The target is integrase.

Target sequence: MVKTRLRALRIDGRTYVWTARIGHTVHSDDCRRFVRLRVWGSGKNGQALQADLVSTYEGGPWGYCATDTSYPTPRDVRTVIERAIQRGWDPLTRGGTFLLRTGDPSSAPELADFVIADPQLP

Starting minibinder sequence: QRSYKFNANLDDLPEGKKRYSAQIKIPGATEAELRRVRENLPETLEAIRKAAIAALPKALNEEDGTVEIRVKLPDGLTLPVRAYFFEEVDVDQ

Here is the predicted structure of the unmutated complex.
């Protein structure tokens, strides 16, 4: 049985509900943690915002994925939501998924331990 | 450059009738400090949990639900720890 974490965050009078799923990708001998963030602004029938947060953890002398417990902070989630709205996500839209992709590197959002990226790319 | 970080996730932190979880970070710890934390991990996590529960009411009045707490380890080392609190929402348990 898998227990789904569901969190709430209020921004400018709107309550967003979000969850984060842990994933890993392997390229050659390199294992990389990512956190798939999904956010709803108008109930779970609304258009979900998705952002894949690839960890910037370097692994150190005792391993990579095994010791990486990185997780988005509330400020990270707020930053993702605000950037998605800037990029055209309307939290009141019904259905489907809005995938927040990396944009211009000079305007990339600052996240604590992550970059927004396709976890399947090296 | 590469850096060493400590992250921990604490669940089921009570506050009134609500429950919170927290991401705990020591963002710039030395390798020696991390080793000391890991060597005493269960006691360290319990000390952090107690401090986080105590700090939670103040954190709810802060923007972004964040607080710095100072945690004293069993060997006397005091670390500044950042706690980031998330409100848990009950769904179909």
């Amino acid at each position: 049985m898998v227990k789904t974490r569901l969190r709430a965050l209020r921004i400018d009078g709107r309550t967003y509900v979000w969850t984060a799923r842990i994933g890993h990708t392997v390229h050659s001998d390199d294992c990389r943690r990512f956190v798939r963030l999904r956010v709803w602004g108008s109930g779970k029938n609304g258009q979900a915002l998705q952002a894949d947060l690839v960890s910037t953890y370097e692994g150190g002398p005792w391993g990579y994925c095994a010791t990486d417990t990185s997780y988005p902070t509330p400020r990270d989630v707020r930053t993702v939501i605000e950037r998605a709205i800037q990029r055209g996500w309307d939290p009141l839209t019904r259905g489907g998924t809005f995938l927040l992709r990396t944009g211009d590197p000079s305007s990339a959002p600052e996240l604590a331990d992550f970059v927004i990226a396709d976890p399947q790319l090296p | 450059q590469r850096s060493y970080k400590f992250n921990a996730n604490l669940d089921d932190l009570p506050e009134g009738k609500k429950r919170y979880s927290a991401q705990i970070k020591i963002p710039g710890a030395t390798e020696a400090e991390l080793r000391r934390v890991r060597e005493n991990l269960p006691e360290t996590l319990e000390a952090i949990r107690k401090a986080a529960i105590a700090a939670l009411p103040k954190a709810l009045n802060e923007e972004d639900g964040t607080v710095e707490i100072r945690v004293k380890l069993p060997d006397g080392l005091t670390l500044p720890v950042r706690a980031y609190f998330f409100e848990e929402v009950d769904v179909d348990q």

None of these binders was made or tested, so every structure and binding effect here is a prediction.

## Proline at 2, leucine at 23

What does R2P/Q23L do for the starting binder? The mutant outperforms it in silico and becomes the parent sequence, on which further mutations are built. Binder Q23 rested against target Y71, while leucine reaches both Y71 and T73. Binder N9 also meets Y71, and position 2 only grazes the target either way. Added nonpolar contact may explain the gain, though the mutations came together.

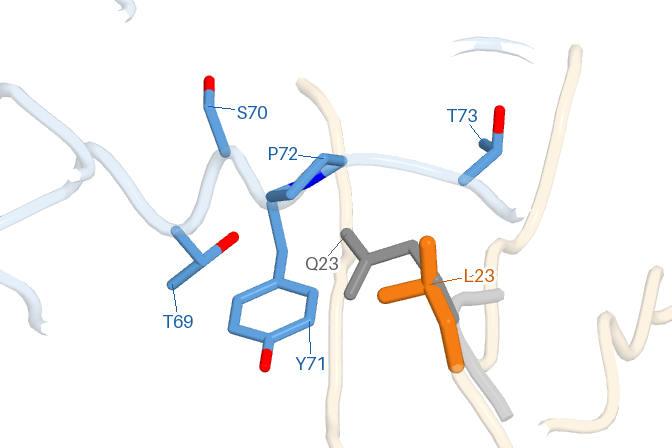
Q23L, with the old side chain gray, the new one orange and target residues, including Y71 and T73, blue. The close-ups each come from a single predicted structure, whose polar contacts are dashed; the text follows the consensus of the predictions, so the two can differ.

## Aspartate at 9, tryptophan at 86

How does N9D/F86W fare? It ranks far worse and is dropped. Binder position 9 trades contact with target Y71 for a salt bridge to R7. Tryptophan keeps phenylalanine's contacts with target R7, W18 and P74 but exchanges T73 for Y71. The larger ring may fit poorly, although either mutation could be responsible.

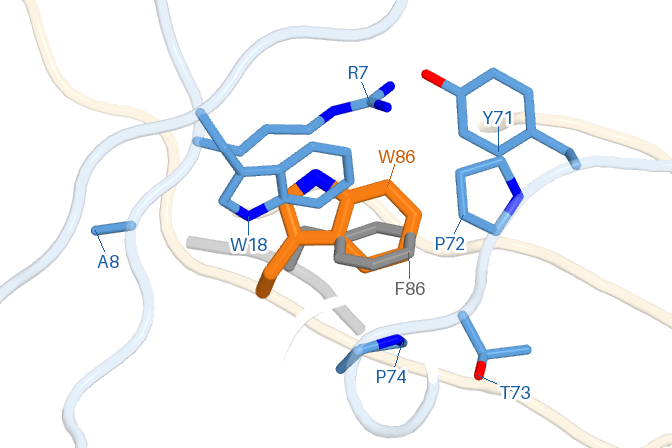
F86W among target R7, W18, Y71, T73 and P74.

## A loop and a helix

Does Y4V/E31F matter? The prediction hardly moves, so the parent sequence stays. Binder Y4 only brushed target G60 and P61, and valine loses that touch. Position 31, in the first helix, makes no lasting contact as either residue.

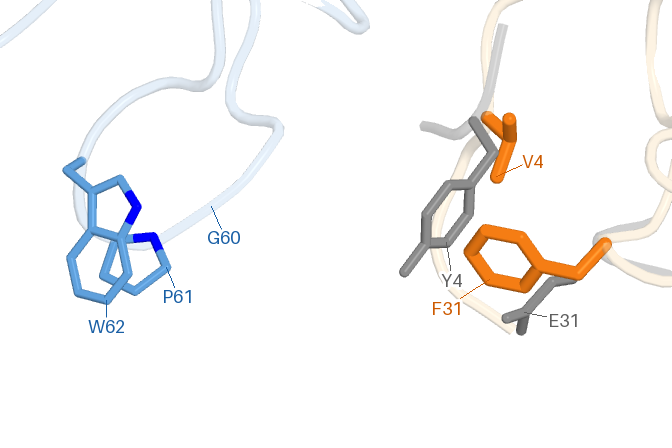
Y4V/E31F, shown with target G60, P61 and W62.

## Leucine at 84

What happens with Y84L? It ranks about the same and is not kept. The binder's tyrosine lay against target T73 and P74, and leucine retains only T73. Other contacts rearrange, but the aromatic ring appears dispensable.

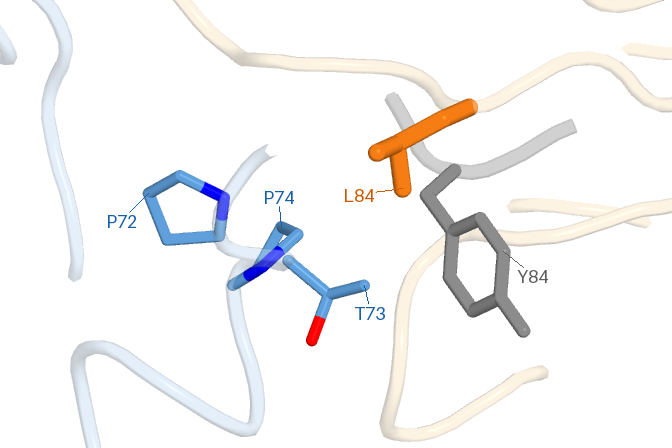
Y84L beside target P72, T73 and P74.

## Moving a negative charge

Where does N7D/D12M land? Roughly level with the parent sequence, which stays. Binder D7 loses some of asparagine's hydrogen bonding to target T69, gains a bond to the Y71 backbone and sits near the like-charged D113. Methionine gives up binder D12's salt bridge to target R5. New contacts elsewhere may offset these costs.

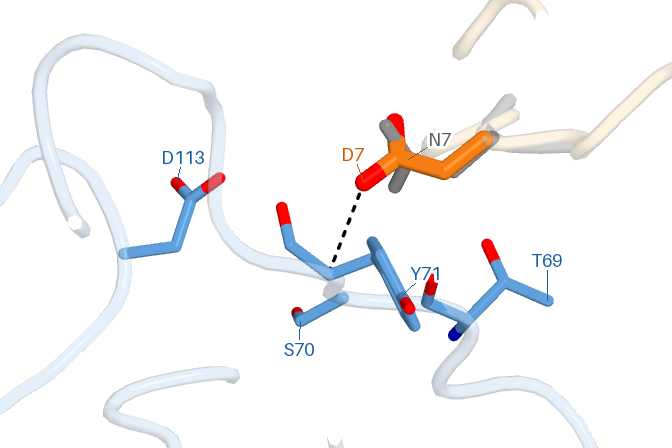
N7D near target T69, Y71 and D113.

## Arginine at 2, glutamate at 17

What comes of P2R/K17E? It comes out ahead in the prediction and becomes the parent sequence. The restored binder R2 only skims target E58 and G59, and position 17 has no stable contact before or after. Elsewhere, binder N9 gains a hydrogen bond to target R7 as binder D11 loses its salt bridge there. The contacts do not clearly explain the gain.

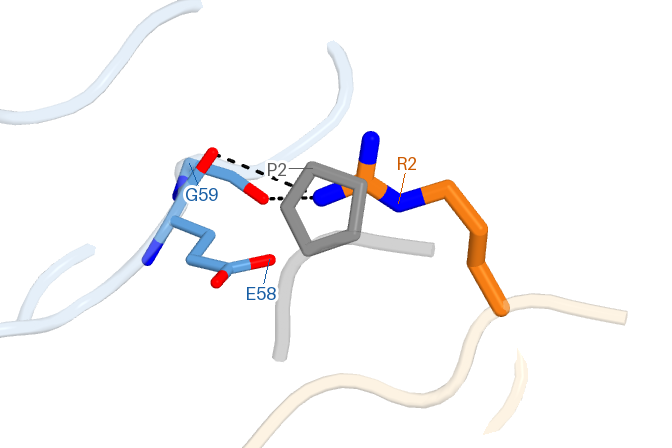
P2R near target E58 and G59, with the old binder overlaid on the new pose.

## Tyrosine at 7, aspartate at 89

How does the calculation treat N7Y/V89D? The mutant is strongly disfavored and discarded. Binder Y7 reaches target S70 and D113 but loses some hydrogen bonding to T69. Binder D89 keeps valine's backbone bond to target L6 but leaves A8, and binder V91 loses its backbone bond to target T4. A charge beside nonpolar residues may unsettle the paired strands.

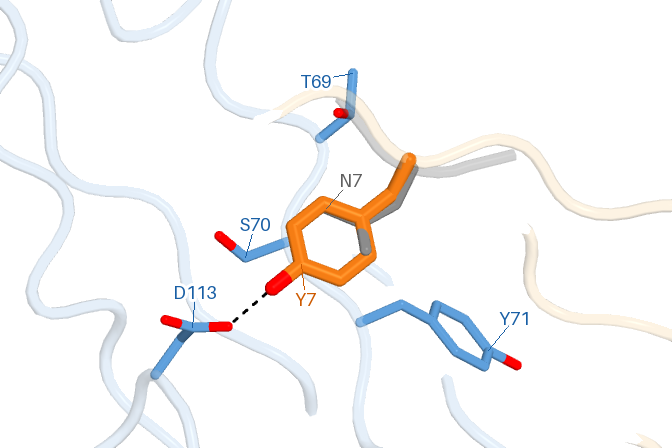
N7Y beside target T69, S70 and D113.

## Charges on the last strand

What about E88R/D90E? It falls far behind in the prediction and is dropped. Binder E88 and D90 both engaged target R5, with D90 forming a salt bridge and also touching K3. Those contacts vanish. Arginine plausibly suits this positively charged target strand poorly, though it is not tried alone.

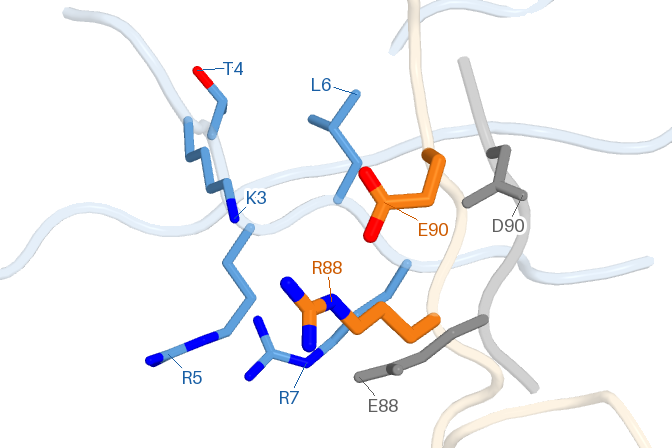
E88R/D90E along the target strand from K3 to R7.

## Isoleucine at 91

Does the extra carbon of V91I register? Yes, the mutant underperforms in silico, so valine stays. Binder V91 nestled against target L6 and V17 while its backbone bonded to T4. Of these, isoleucine keeps only L6, suggesting that added bulk disturbs the strand pairing.

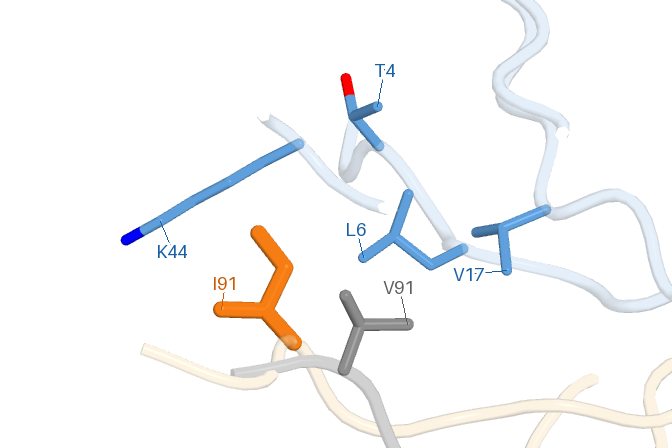
V91I with target T4, L6 and V17.

## Arginine at 25, glutamine at 88

How does K25R/E88Q compare? It ranks worse and is set aside. Binder R25 keeps lysine's salt bridge to target D113 and adds hydrogen bonds to T69, while binder Q88 still leans on target R5. Removing a negative charge beside that arginine may be the cost, but binder N9 also loses contacts.

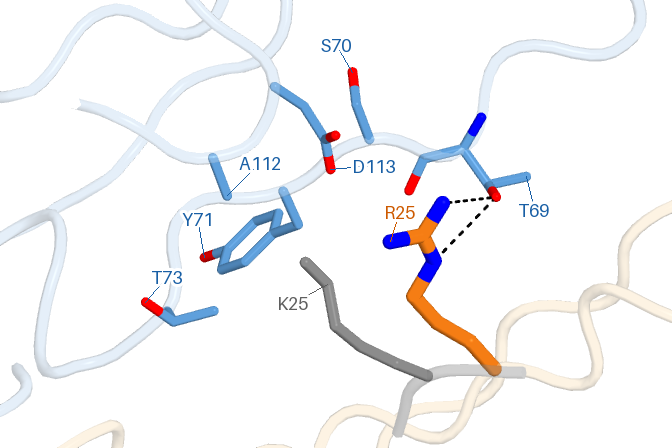
K25R near target T69 and D113.

## Tyrosines at 7 and 92

What does N7Y/D92Y bring? A binder less likely to bind, by the model, so the parent sequence holds. Binder Y7 again trades some bonding to target T69 for S70 and D113. Binder Y92 lies against target M1 and K3 but cannot form aspartate's salt bridge to K3. Either loss could matter.

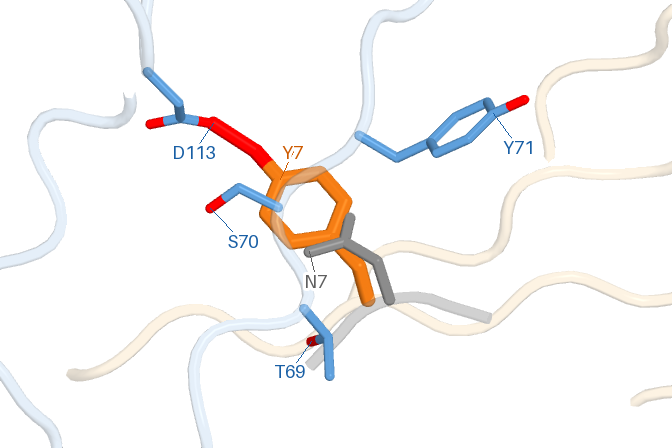
N7Y with target T69, S70, Y71 and D113.

## Isoleucine at 23

Does moving a side-chain branch with L23I change anything? The mutant is disfavored by the calculation, and leucine remains. Binder L23 spanned target Y71 and T73, whereas isoleucine, branching nearer the backbone, meets only Y71. Shape appears to count as well as hydrophobicity.

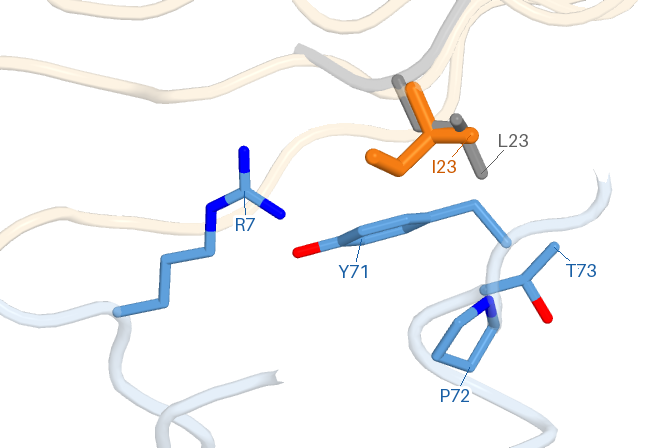
L23I beside target Y71, P72 and T73.

## Tyrosine at 7, glutamine at 23

How does N7Y/L23Q perform? It underperforms in silico and is not kept. The binder shifts on the target, its position 7 loses all hydrogen bonding to target T69, and its Q23 touches target Y71 without T73. That fits a preference for leucine, though the tyrosine may contribute.

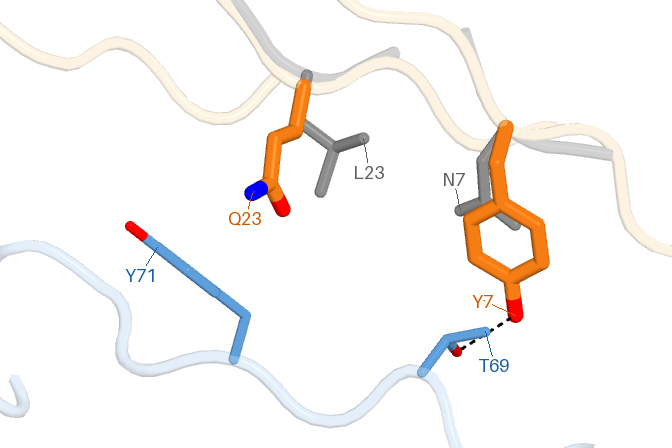
N7Y/L23Q near target T69 and Y71, with the old binder overlaid on the new pose.

## Arginine at 5, glutamate at 90

What is the effect of K5R/D90E? The ranking is essentially unchanged, and the parent sequence stays. The binder's new arginine keeps the salt bridge to target D113 and adds hydrogen bonds to S55, T56 and S70. Binder E90 touches target R5 without aspartate's salt bridge. Gain and loss may cancel.

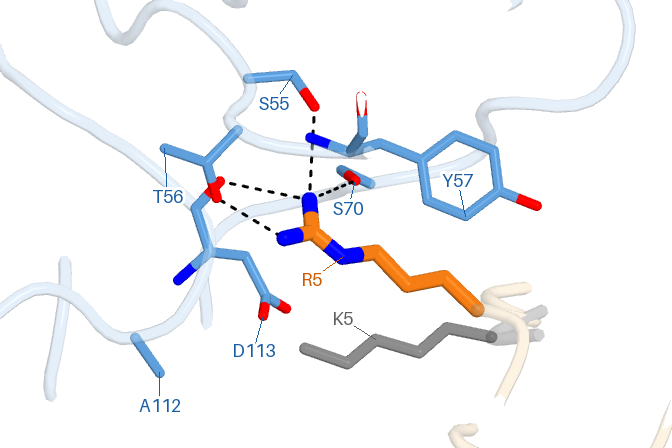
K5R among target S55, T56, Y57, S70 and D113.

## Glutamine at 5, tyrosine at 19

Does K5Q/R19Y tip the balance? It is about as likely to bind, by the model, and is not adopted. Binder Q5 exchanges the salt bridge to target D113 for contacts with Y57 and S70. Binder Y19 removes a positive charge beside target R5, but binder D90 loses its bridge to that arginine, perhaps offsetting the relief.

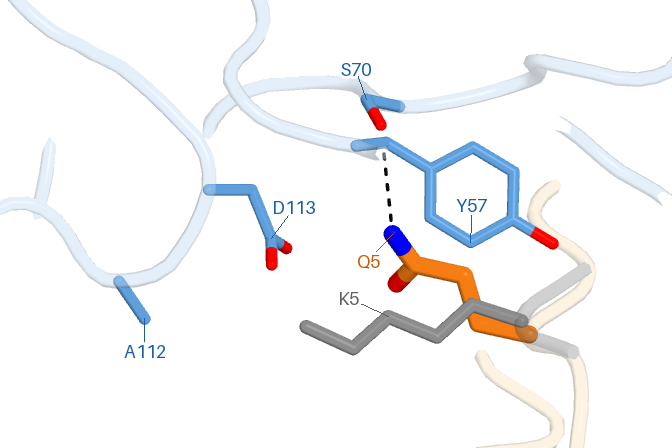
K5Q near target Y57, S70 and D113.

## Proline at 2, arginine at 5

And R2P/K5R? The calculation has no real preference, leaving the parent sequence in place. Binder position 2 stays at the fringe, while arginine at 5 keeps the bridge to target D113 and adds Y57 and S70. Again, extra contacts here bring no evident advantage.

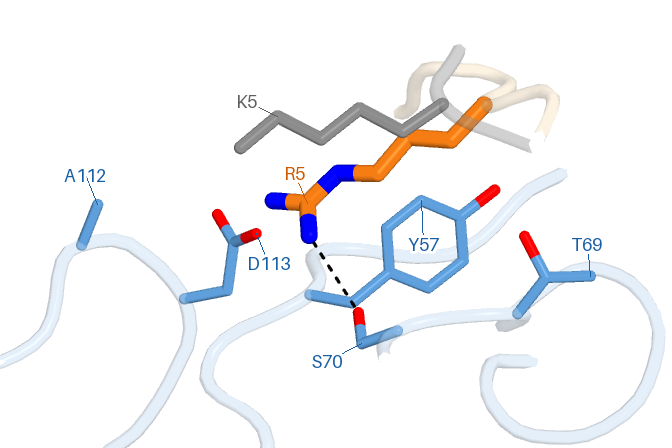
K5R beside target Y57, S70 and D113.

## Asparagine at 25, tyrosine at 91

Where does K25N/V91Y come out? Behind in the prediction, so it is dropped. The shorter, neutral binder N25 loses the salt bridge to target D113. Binder Y91 still touches target L6 and V17 but, like isoleucine, loses the backbone bond to T4. Both mutations may contribute.

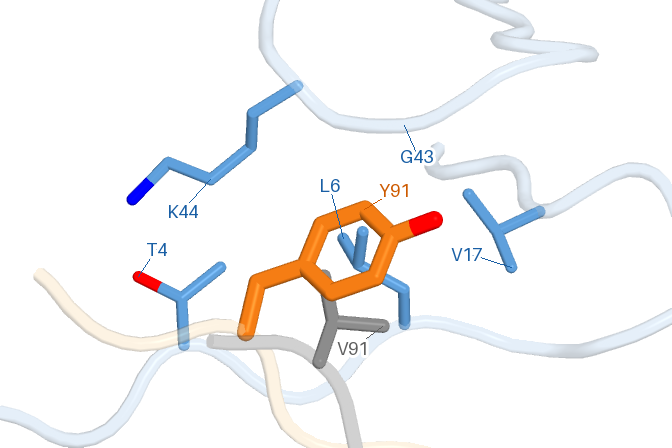
V91Y with target T4, L6 and V17.

## Threonine at 84

What does Y84T do? It ranks better and becomes the parent sequence. Threonine keeps target T73 and releases P74, just as leucine did without benefit, so these contacts alone do not explain it. Binder K25 gains hydrogen bonds to target T69 while binder N7 loses some. Perhaps small, strand-favoring threonine lets the interface settle differently.

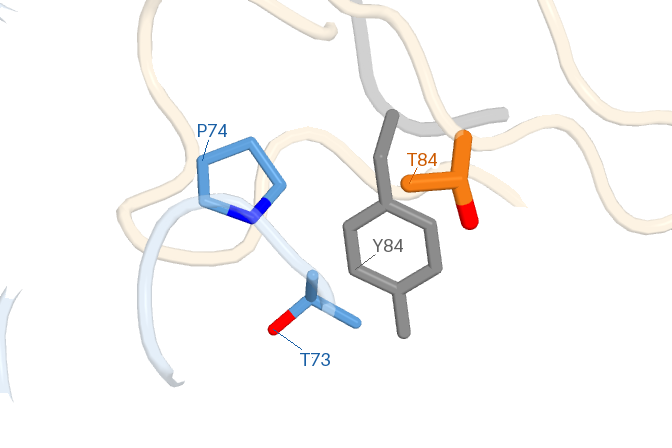
Y84T beside target T73 and P74.

## Isoleucine at 63, proline at 87

How does E63I/E87P fare? It is far less likely to bind, by the model, and is discarded. Binder I63 still touches target R75 but loses glutamate's salt bridge and backbone bond to it. Binder P87 keeps a backbone bond to target A8 but loses the bridge to R10. Lost charge pairing and proline's poor fit in strands are both plausible causes.

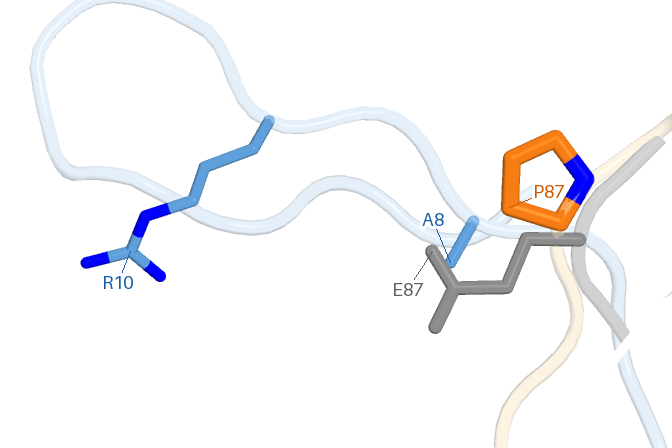
E87P near target A8 and R10.

## What the target wants

The best design carries K17E/Q23L/Y84T and ranks far better than the start in the prediction.

Final sequence: QRSYKFNANLDDLPEGEKRYSALIKIPGATEAELRRVRENLPETLEAIRKAAIAALPKALNEEDGTVEIRVKLPDGLTLPVRATFFEEVDVDQ

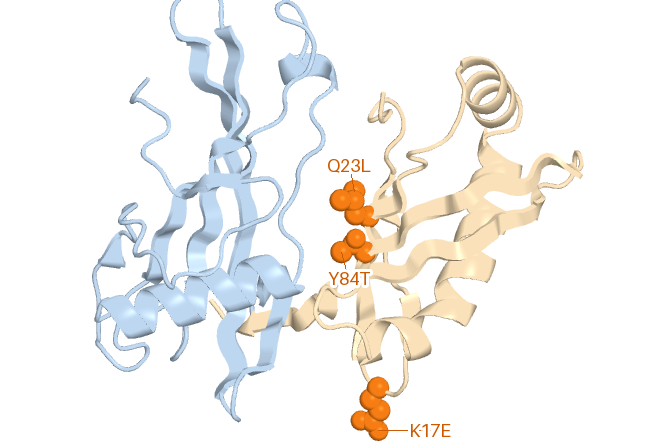
The final complex, with the target pale blue, the binder pale orange and the K17E/Q23L/Y84T side chains as orange spheres.

The predictions favor a binder whose last strand and tail pair, backbone to backbone, with target V2, T4, L6 and A8. Along that strand, acidic binder E87, E88, D90 and D92 meet target R10, R7, R5 and K3, respectively. Compact valines at binder positions 89 and 91 cover target A8 and L6, and binder F86 sits among target R7, W18 and P74.

Around this core, the calculation favors leucine at binder position 23, beside target Y71, and threonine at 84, against target T73. The best design also keeps binder E63 paired with target R75, and binder N7 and K25 beside target T69. Binder positions 4, 5 and 31 appear more tolerant.

The predictions argue against isoleucine at 23 and side chains larger than valine at 91. With less certainty, because these mutations came in pairs, they also disfavor tyrosine at 7, tryptophan at 86, aspartate at 89, and removing or reversing the negative charges that face the target's arginines and lysine.